The target was a metallopeptidase family protein from bacteria.

Target sequence: MKISKEKFEKIVERELLSLPKEIRDRLENIEFFVEENPESPNILGFYHGIPYPCRKNPGYTLVMPDKIILFKSTIERDCRTERELEEKIRKVLLHEIGHYLGLSERELRKLSL

Starting nanobody, numbered sequentially along the chain: QLQLVESGGGLVQPGGSLRLSCEASGFTFELSTMAWYRQAPGKQRELVAFITRRGNPDYADSVKGRFTISRDNAKNTVYLQMNSLRPEDTAIYYCAKLAIGSGFFPDDYWGKGTPVTVSS

Predicted complex (target, then binder):
Amino acid sequence: MKISKEKFEKIVERELLSLPKEIRDRLENIEFFVEENPESPNILGFYHGIPYPCRKNPGYTLVMPDKIILFKSTIERDCRTERELEEKIRKVLLHEIGHYLGLSERELRKLSL
Amino acid sequence: QLQLVESGGGLVQPGGSLRLSCEASGFTFELSTMAWYRQAPGKQRELVAFITRRGNPDYADSVKGRFTISRDNAKNTVYLQMNSLRPEDTAIYYCAKLAIGSGFFPDDYWGKGTPVTVSS
Repeated sequence: MKISKEKFEKIVERELLSLPKEIRDRLENIEFFVEENPESPNILGFYHGIPYPCRKNPGYTLVMPDKIILFKSTIERDCRTERELEEKIRKVLLHEIGHYLGLSERELRKLSL
Repeated sequence: QLQLVESGGGLVQPGGSLRLSCEASGFTFELSTMAWYRQAPGKQRELVAFITRRGNPDYADSVKGRFTISRDNAKNTVYLQMNSLRPEDTAIYYCAKLAIGSGFFPDDYWGKGTPVTVSS
């Protein structure tokens, strides 16, 4: 299934606006992007930055924003309906936020992320 | 300084209508996605509607077809037209924003809210 970039971005905005306050309050110095294609053909999303638990270390200074990137083409690939696409975007977004929050892959699977 | 000021709430009978307004200042309004949330007593705050900077709206299923979100960039104001009101729409309604820069920047600010009561 393919949708416009504008519609894809609107779904991302909805998921960000729907985040629980506890998660929203921890999102600091981080920016979210939608890109068409990853460099590697099966990547759905990517987190790059200094995870939240590490920011209290003496070596942390205010730097360029961390990034979470959602890759539109790979996320859309296996979706047949708009509802499936919305759920996939939500899962990928929360998975990458989980990395920002310092969650392990095991912890993310326990939360079905 | 960032400010969001909600108004237009009140007491209305079921089936009635209200128009909420949120006047914004202290940020570039036309580059932000604007949203309405509501919180009923004893419940968690929920997203009601939002409108992208390009004017593309989105609605919660519970209000779709009854509520209309719109924006006036010249007045730095977002509106929520609420028609066919039901008792379950009773809540405090809050305005919020999501800033947009080179990407999506989660930087929400909340107003003080405007109360809406729907009862006989």

All structures and effects described here were predicted by a structural model, and none was verified by measurement.

## Mutant 1

Changing the nanobody with A35Y in CDR1 and S102P and F105Y in CDR3 was expected to reduce affinity greatly. Originally, A35 lay against target L17, S102 hydrogen-bonded to target E31, and F105 rested on target I30 and E31. The mutant could not be placed reliably. Tyrosine may have crowded L17, and proline lacks serine's hydrogen-bond donors.

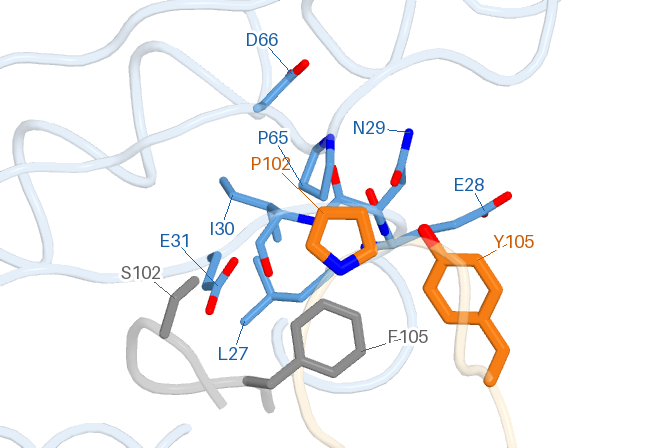
F105Y and S102P on the earlier pose, with old side chains gray, new ones orange, and target residues, including I30 and E31, blue. Dashes in these pictures mark polar contacts in a single prediction; the text goes by what most predictions agree on, which may be fewer bonds.

## Mutant 2

The calculation strongly disfavored F50Y and T52R in CDR2 combined with G103V and D107G in CDR3. Binder F50 had covered target K10, R14 and L17, with T52 also against K10. No dependable complex emerged, but an arginine beside these positive target residues could have been repelled. Valine may also have strained the backbone at G103, which had hydrogen-bonded to target E31.

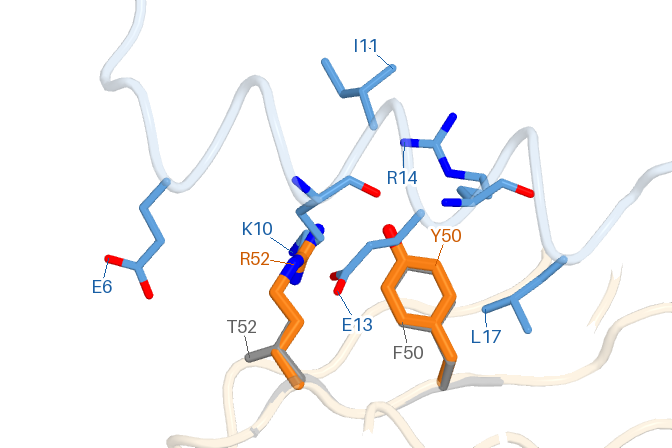
F50Y and T52R on the earlier pose, near target K10, R14 and L17.

## Mutant 3

F50I and N56R in CDR2, with L98I in CDR3, were expected to reduce affinity sharply. Binder N56 had hydrogen-bonded to target K10, while L98 nestled among target E13, L16 and L17. The new arrangement was uncertain. Charge repulsion at K10 was plausible, as was a poorer fit of the two branched isoleucines around L17.

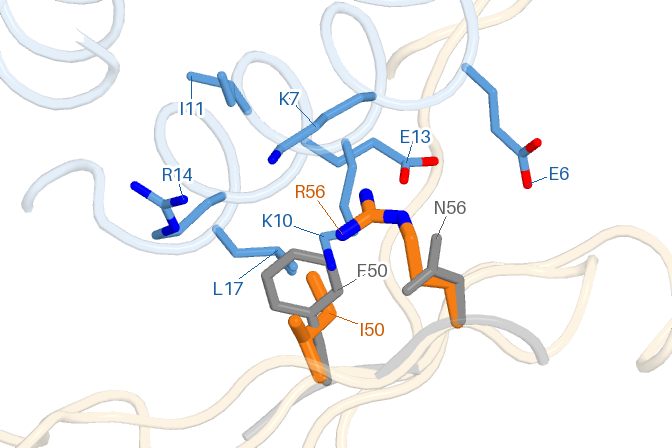
F50I and N56R on the earlier pose, beside target K10, R14 and L17.

## Mutant 4

The single CDR1 change T33E was heavily disfavored by the calculation. Threonine had touched target E13 and hydrogen-bonded to it. Although the mutant's position was unresolved, the likely cause was the replacement of a small hydrogen-bonding partner with a longer side chain that repelled E13.

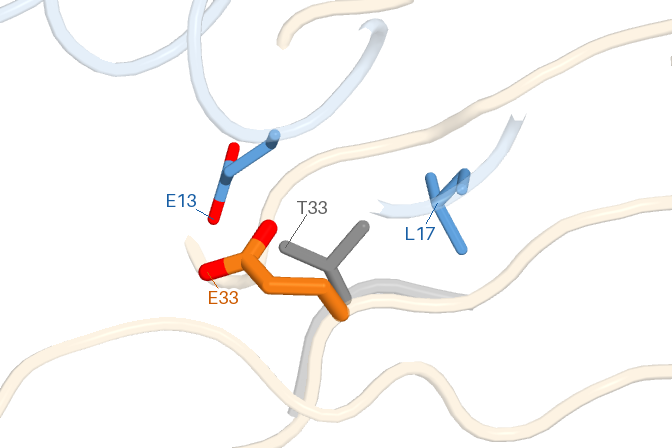
T33E on the earlier pose, with target E13 and L17.

## Mutant 5

A large reduction in affinity was expected from P57N in CDR2 with G101K and F105Y in CDR3. The backbone of binder P57 had hydrogen-bonded to target K10, G101 had grazed target E31, and F105 had lain on target I30 and E31. Losing proline's rigidity might have loosened CDR2, but without a trustworthy structure the cause stayed open.

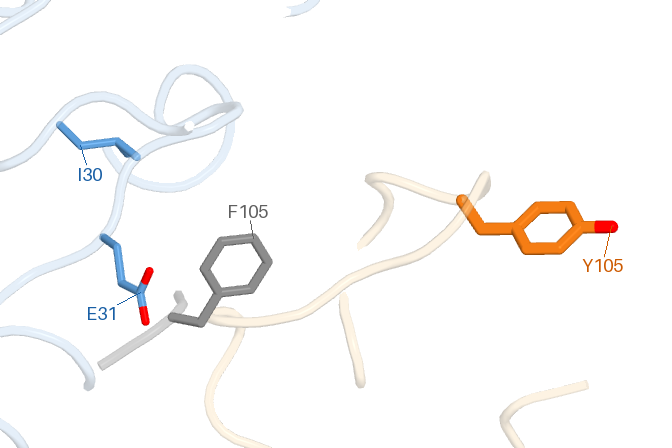
F105Y on the earlier pose, next to target I30 and E31.

## Mutant 6

F50R and N56D in CDR2, together with P106I and D107E in CDR3, were strongly disfavored. Binder P106 had sat against target L27 and F32, whereas D107 only brushed target R24. The model found no convincing placement. One possible liability was exchanging the F50 ring for a positive charge beside target K10 and R14.

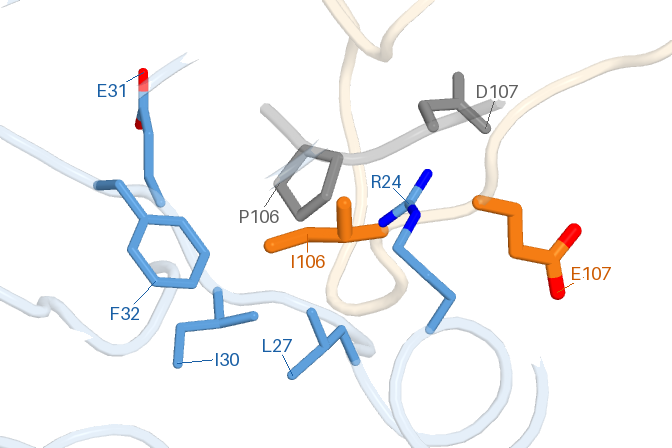
P106I and D107E on the earlier pose, near target R24, L27 and F32.

## Mutant 7

On its own, F104E in CDR3 was expected to reduce affinity greatly. The phenylalanine had lain against target E9, E13 and F32, and its backbone had hydrogen-bonded to that of F32. No reliable geometry was obtained, but glutamate probably sacrificed nonpolar contact while bringing negative charge toward two acidic residues.

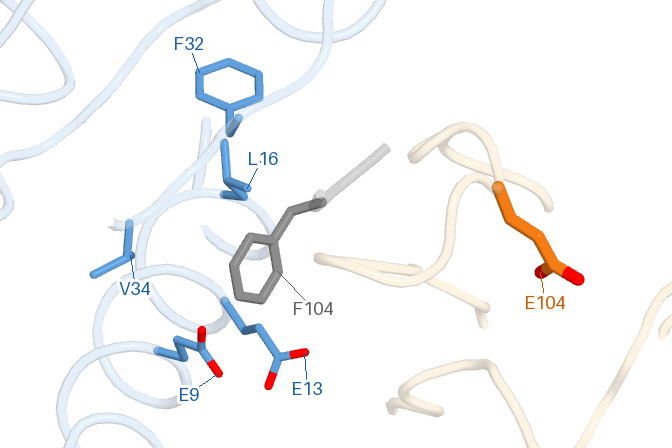
F104E on the earlier pose, among target E9, E13 and F32.

## Mutant 8

R54Y and N56S in CDR2, with G101R and S102G in CDR3, were expected to enhance affinity, and this mutant replaced the starting design as the baseline. Y54 stayed against target E6 without arginine's salt bridge, and S56 preserved the hydrogen bond to target K10. R101 skimmed target F33, while G102 gave up serine's hydrogen bonds to target E31. Binder D58 also lost its salt bridge to K10.

These contacts did not explain the gain. Moving the flexible glycine may have let CDR3 settle differently, since binder I100 now made the backbone hydrogen bond to target F32 originally made by F104.

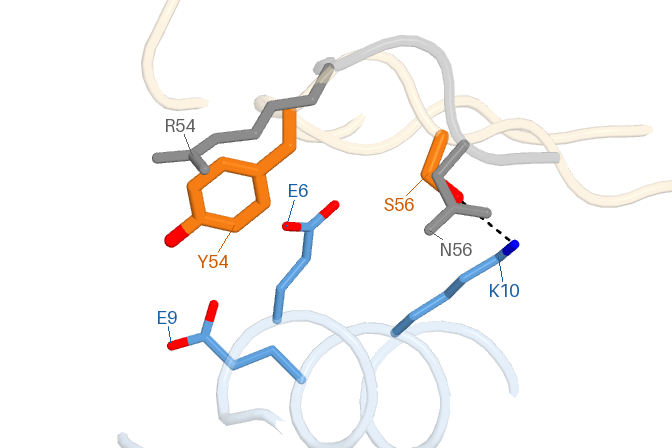
N56S and R54Y with target E6, E9 and K10.

## Mutant 9

The calculation heavily disfavored F50D and S56D in CDR2 plus I100F and G103N in CDR3. In the baseline, F50 and S56 both contacted target K10, and I100 leaned on target F32. The mutant had no well-defined binding mode. Aspartates might seem suited to a lysine, but losing the broad surface of F50 may have outweighed any attraction.

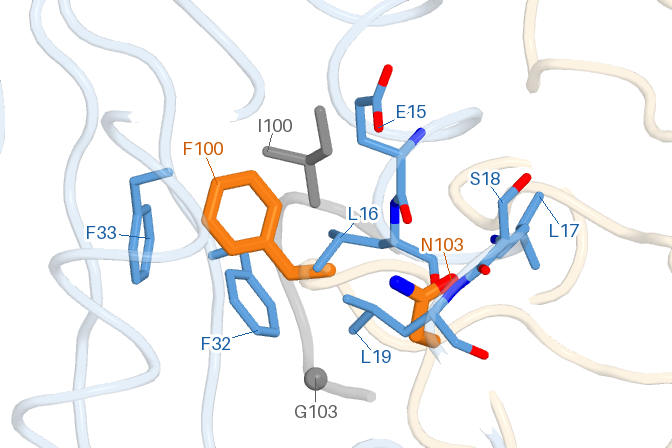
I100F and G103N on the earlier pose, with target L16, L17, F32 and F33.

## Mutant 10

I100M in CDR3 was favored by the calculation and entered the baseline. Methionine kept isoleucine's contact and backbone hydrogen bond with target F32, and also reached E9, V12, E13 and L16 on the target helix. Its longer, unbranched side chain apparently filled the space between helix and strand more completely.

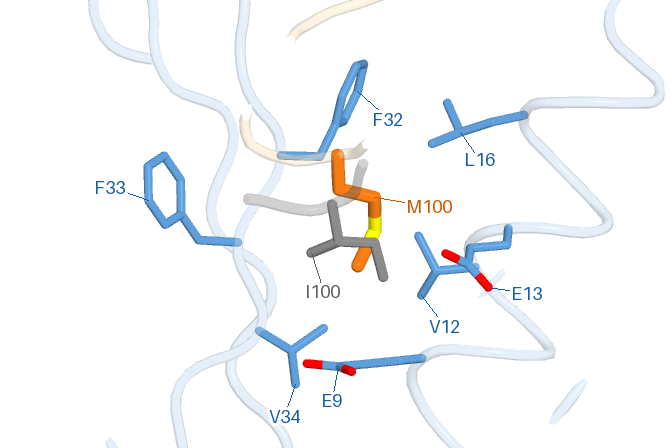
I100M among target E9, V12, E13, L16 and F32.

## Mutant 11

The CDR3 changes L98F, F104R and D108I were expected to leave affinity about the same and were not kept. F98 retained leucine's partners. F104, which by now lay on target L16, R24 and L27, gave way to an arginine whose backbone hydrogen-bonded to target N29. I108 reached target L17 and R24 where aspartate had made no lasting contact, while binder A35 lost L17. Gains and losses may have cancelled.

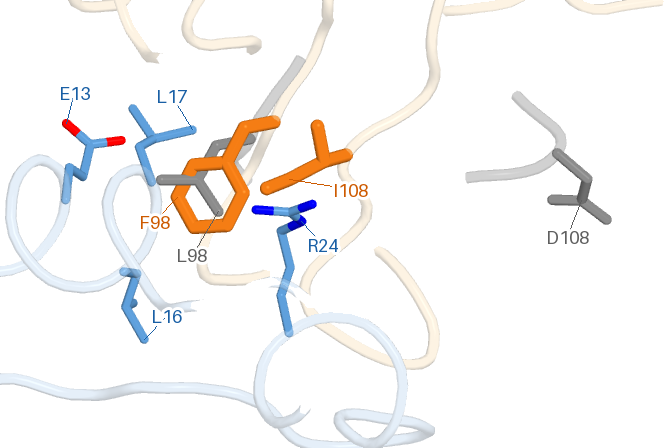
L98F and D108I beside target E13, L16, L17 and R24.

## Mutant 12

The calculation neither favored nor disfavored D107L in CDR3, so the baseline stood. Aspartate had been close to the similarly charged target D25, and leucine instead rested on target R24. Relieving that repulsion seemed insufficient by itself.

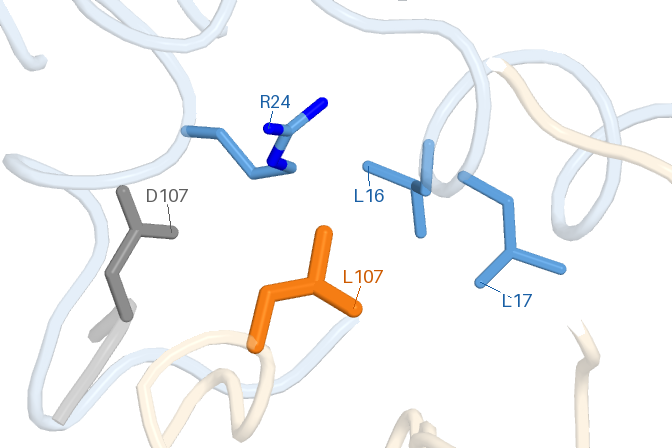
D107L near target L16, L17 and R24, with the old binder laid onto the new pose.

## Mutant 13

F104R alone in CDR3 left expected affinity essentially unchanged and was set aside. The ring's contacts with target L16, R24 and L27 disappeared, arginine found no stable partner, and binder D108 came near the like charge of target D25. This suggested that the ring contributed little in the rearranged loop.

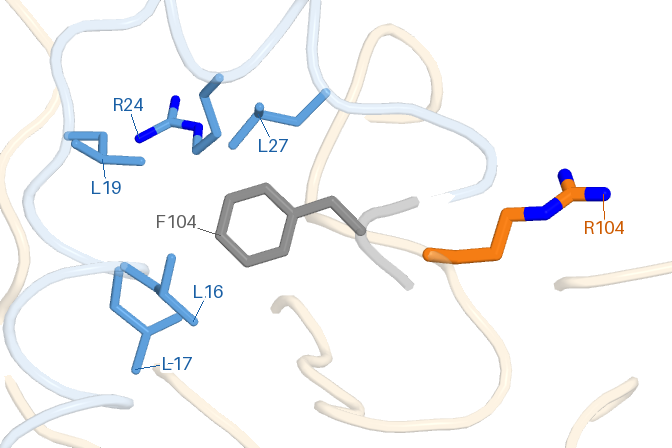
F104R with target L16, R24 and L27.

## Mutant 14

F50Y and T52D in CDR2, with R101K in CDR3, were expected to reduce affinity substantially. Binder F50 and T52 had both met target K10, and R101 had lain along target F33. No credible complex was predicted. F50Y also appeared in mutant 2, hinting that its added hydroxyl fitted poorly, though it was never tested alone.

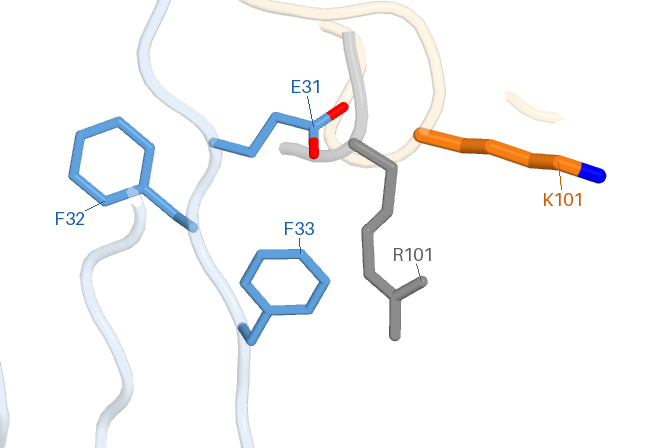
R101K on the earlier pose, beside target E31, F32 and F33.

## Mutant 15

Combining S56L and D58M in CDR2 with M100L in CDR3 was strongly disfavored. The changes removed the hydroxyl bonded to target K10 and the carboxylate paired with target R14, and leucine may have lacked methionine's reach toward the helix. With the new structure uncertain, any of these could have been responsible.

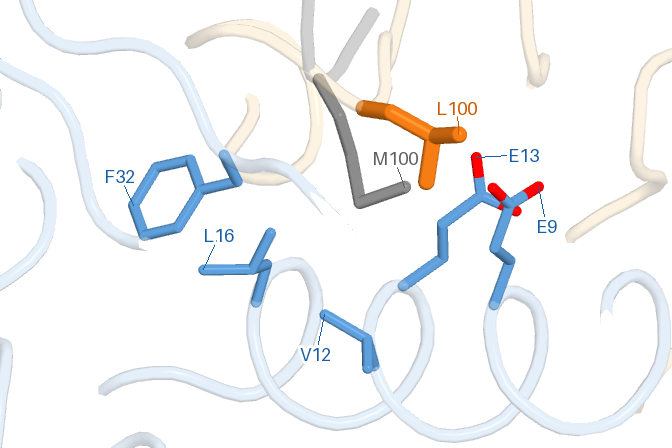
M100L on the earlier pose, among target V12, E13, L16 and F32.

## Mutant 16

Affinity was expected to fall steeply with Y54M and D58N in CDR2 and G103E in CDR3. Binder Y54 had contacted target E6, and G103 had lightly touched target I30 and E31. The mutant could not be positioned with confidence. As in mutant 15, the charge pairing with target R14 was removed, and E103 may also have repelled E31.

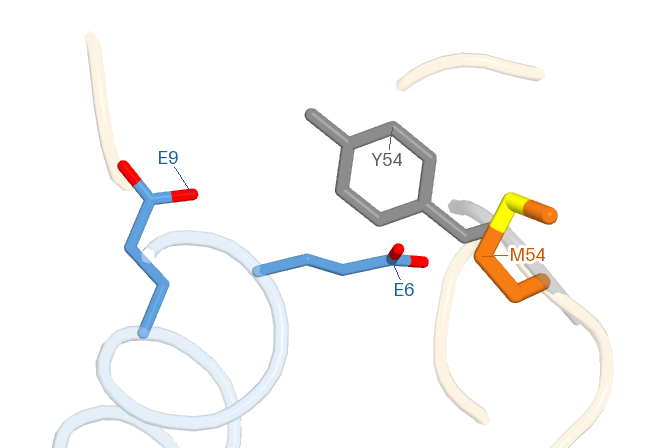
Y54M with target E6 and E9.

## Mutant 17

Together, the CDR3 changes F104R, D107L and D108I were expected to enhance affinity, and they joined the baseline. R104 left phenylalanine's site and only grazed target N29 and L62. L107 settled on target L16 and F32, and I108 on target L17 and R24, replacing two aspartates that had offered little. Binder G103 regained its backbone hydrogen bond to target E31, although A35 loosened from L17 and L98 from L16.

Neither F104R nor D107L had helped alone, and D108I had appeared only in a neutral combination. The changes may therefore have cooperated, with the departing ring making room for L107 on target L16.

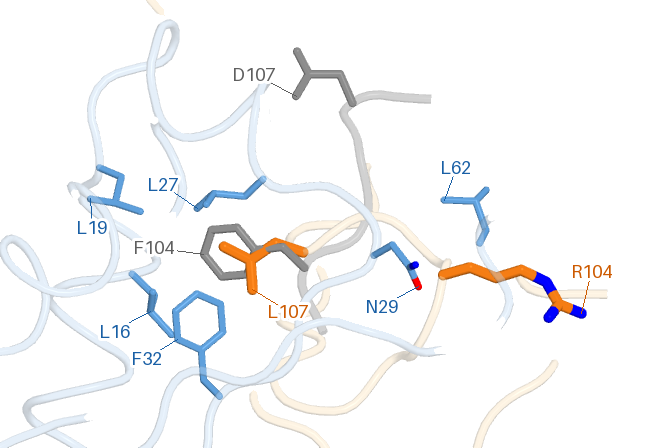
D107L and F104R near target L16, N29, F32 and L62, with the old binder laid onto the new pose.

## Mutant 18

The calculation disfavored A35Q in CDR1 with G103N and R104S in CDR3. Q35 met target L17 more fully than alanine had, and S104 remained peripheral. N103 lost the backbone hydrogen bond to target E31, though binder G102 gained one. Binder R53 also formed a salt bridge with target E9, and L107 reached target L27. The contacts thus gave no clear explanation, though replacing glycine may have strained the loop.

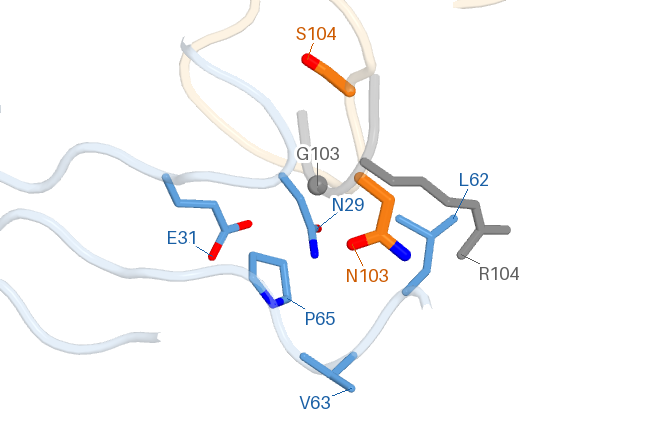
G103N and R104S beside target N29, E31 and L62.

## Mutant 19

T52E and P57W in CDR2, with R101W in CDR3, were expected to reduce affinity severely. Binder T52 and P57 had engaged target K10, and R101 had rested on target F33. No dependable arrangement was found. The larger side chains may have disrupted the fit around K10, but their effects could not be separated.

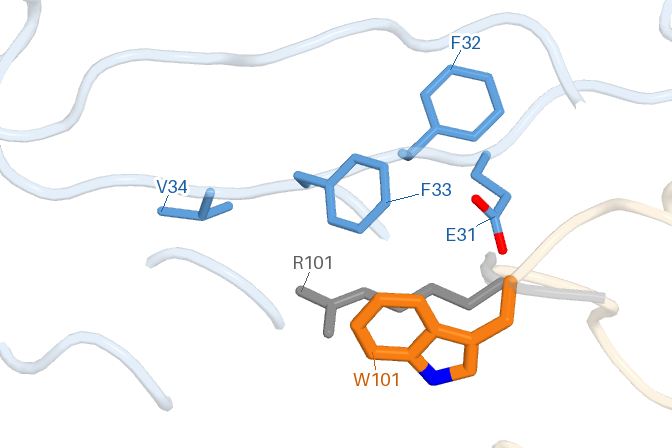
R101W on the earlier pose, along target E31, F32, F33 and V34.

## The final design and what the target wanted

Mutant 17 was the best design overall, and the calculation favored it greatly over the start. It carried R54Y, N56S, I100M, G101R, S102G, F104R, D107L and D108I.

Final sequence: QLQLVESGGGLVQPGGSLRLSCEASGFTFELSTMAWYRQAPGKQRELVAFITRYGSPDYADSVKGRFTISRDNAKNTVYLQMNSLRPEDTAIYYCAKLAMRGGRFPLIYWGKGTPVTVSS

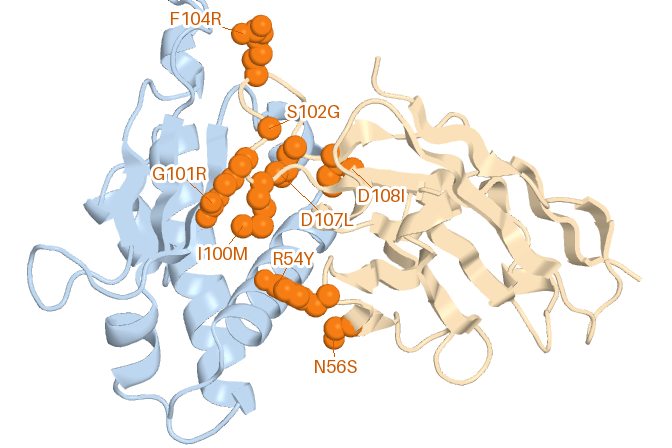
The whole final complex, with the target pale blue, the binder pale orange, and side chains that differ from the start as orange spheres.

The predictions favored nonpolar coverage of target L16, L17 and F32. Binder Y37, L47, F50, L98 and I108 surrounded L17, while M100 and L107 spanned L16 and F32. Methionine at 100 was the only gain traced to a single change, and hydrophobic residues at 107 and 108 helped as a set with F104R. Along the target strand, the preferred design made backbone hydrogen bonds from M100 to F32 and from G103 to E31, with R101 against F33. At the edges, binder Y54 and W110 laid aromatic rings on target E6 and R24.

On the charged part of the target helix, the predictions favored compact polar partners: binder T33 for E13, T52 and S56 for K10 (alongside the backbone of P57), and an acidic D58 for R14.

The clearest thing to avoid was glutamate facing target E13. Replacing binder F50, T52, P57, D58 or G103 was also consistently disfavored, although that evidence came entirely from mutants with several changes.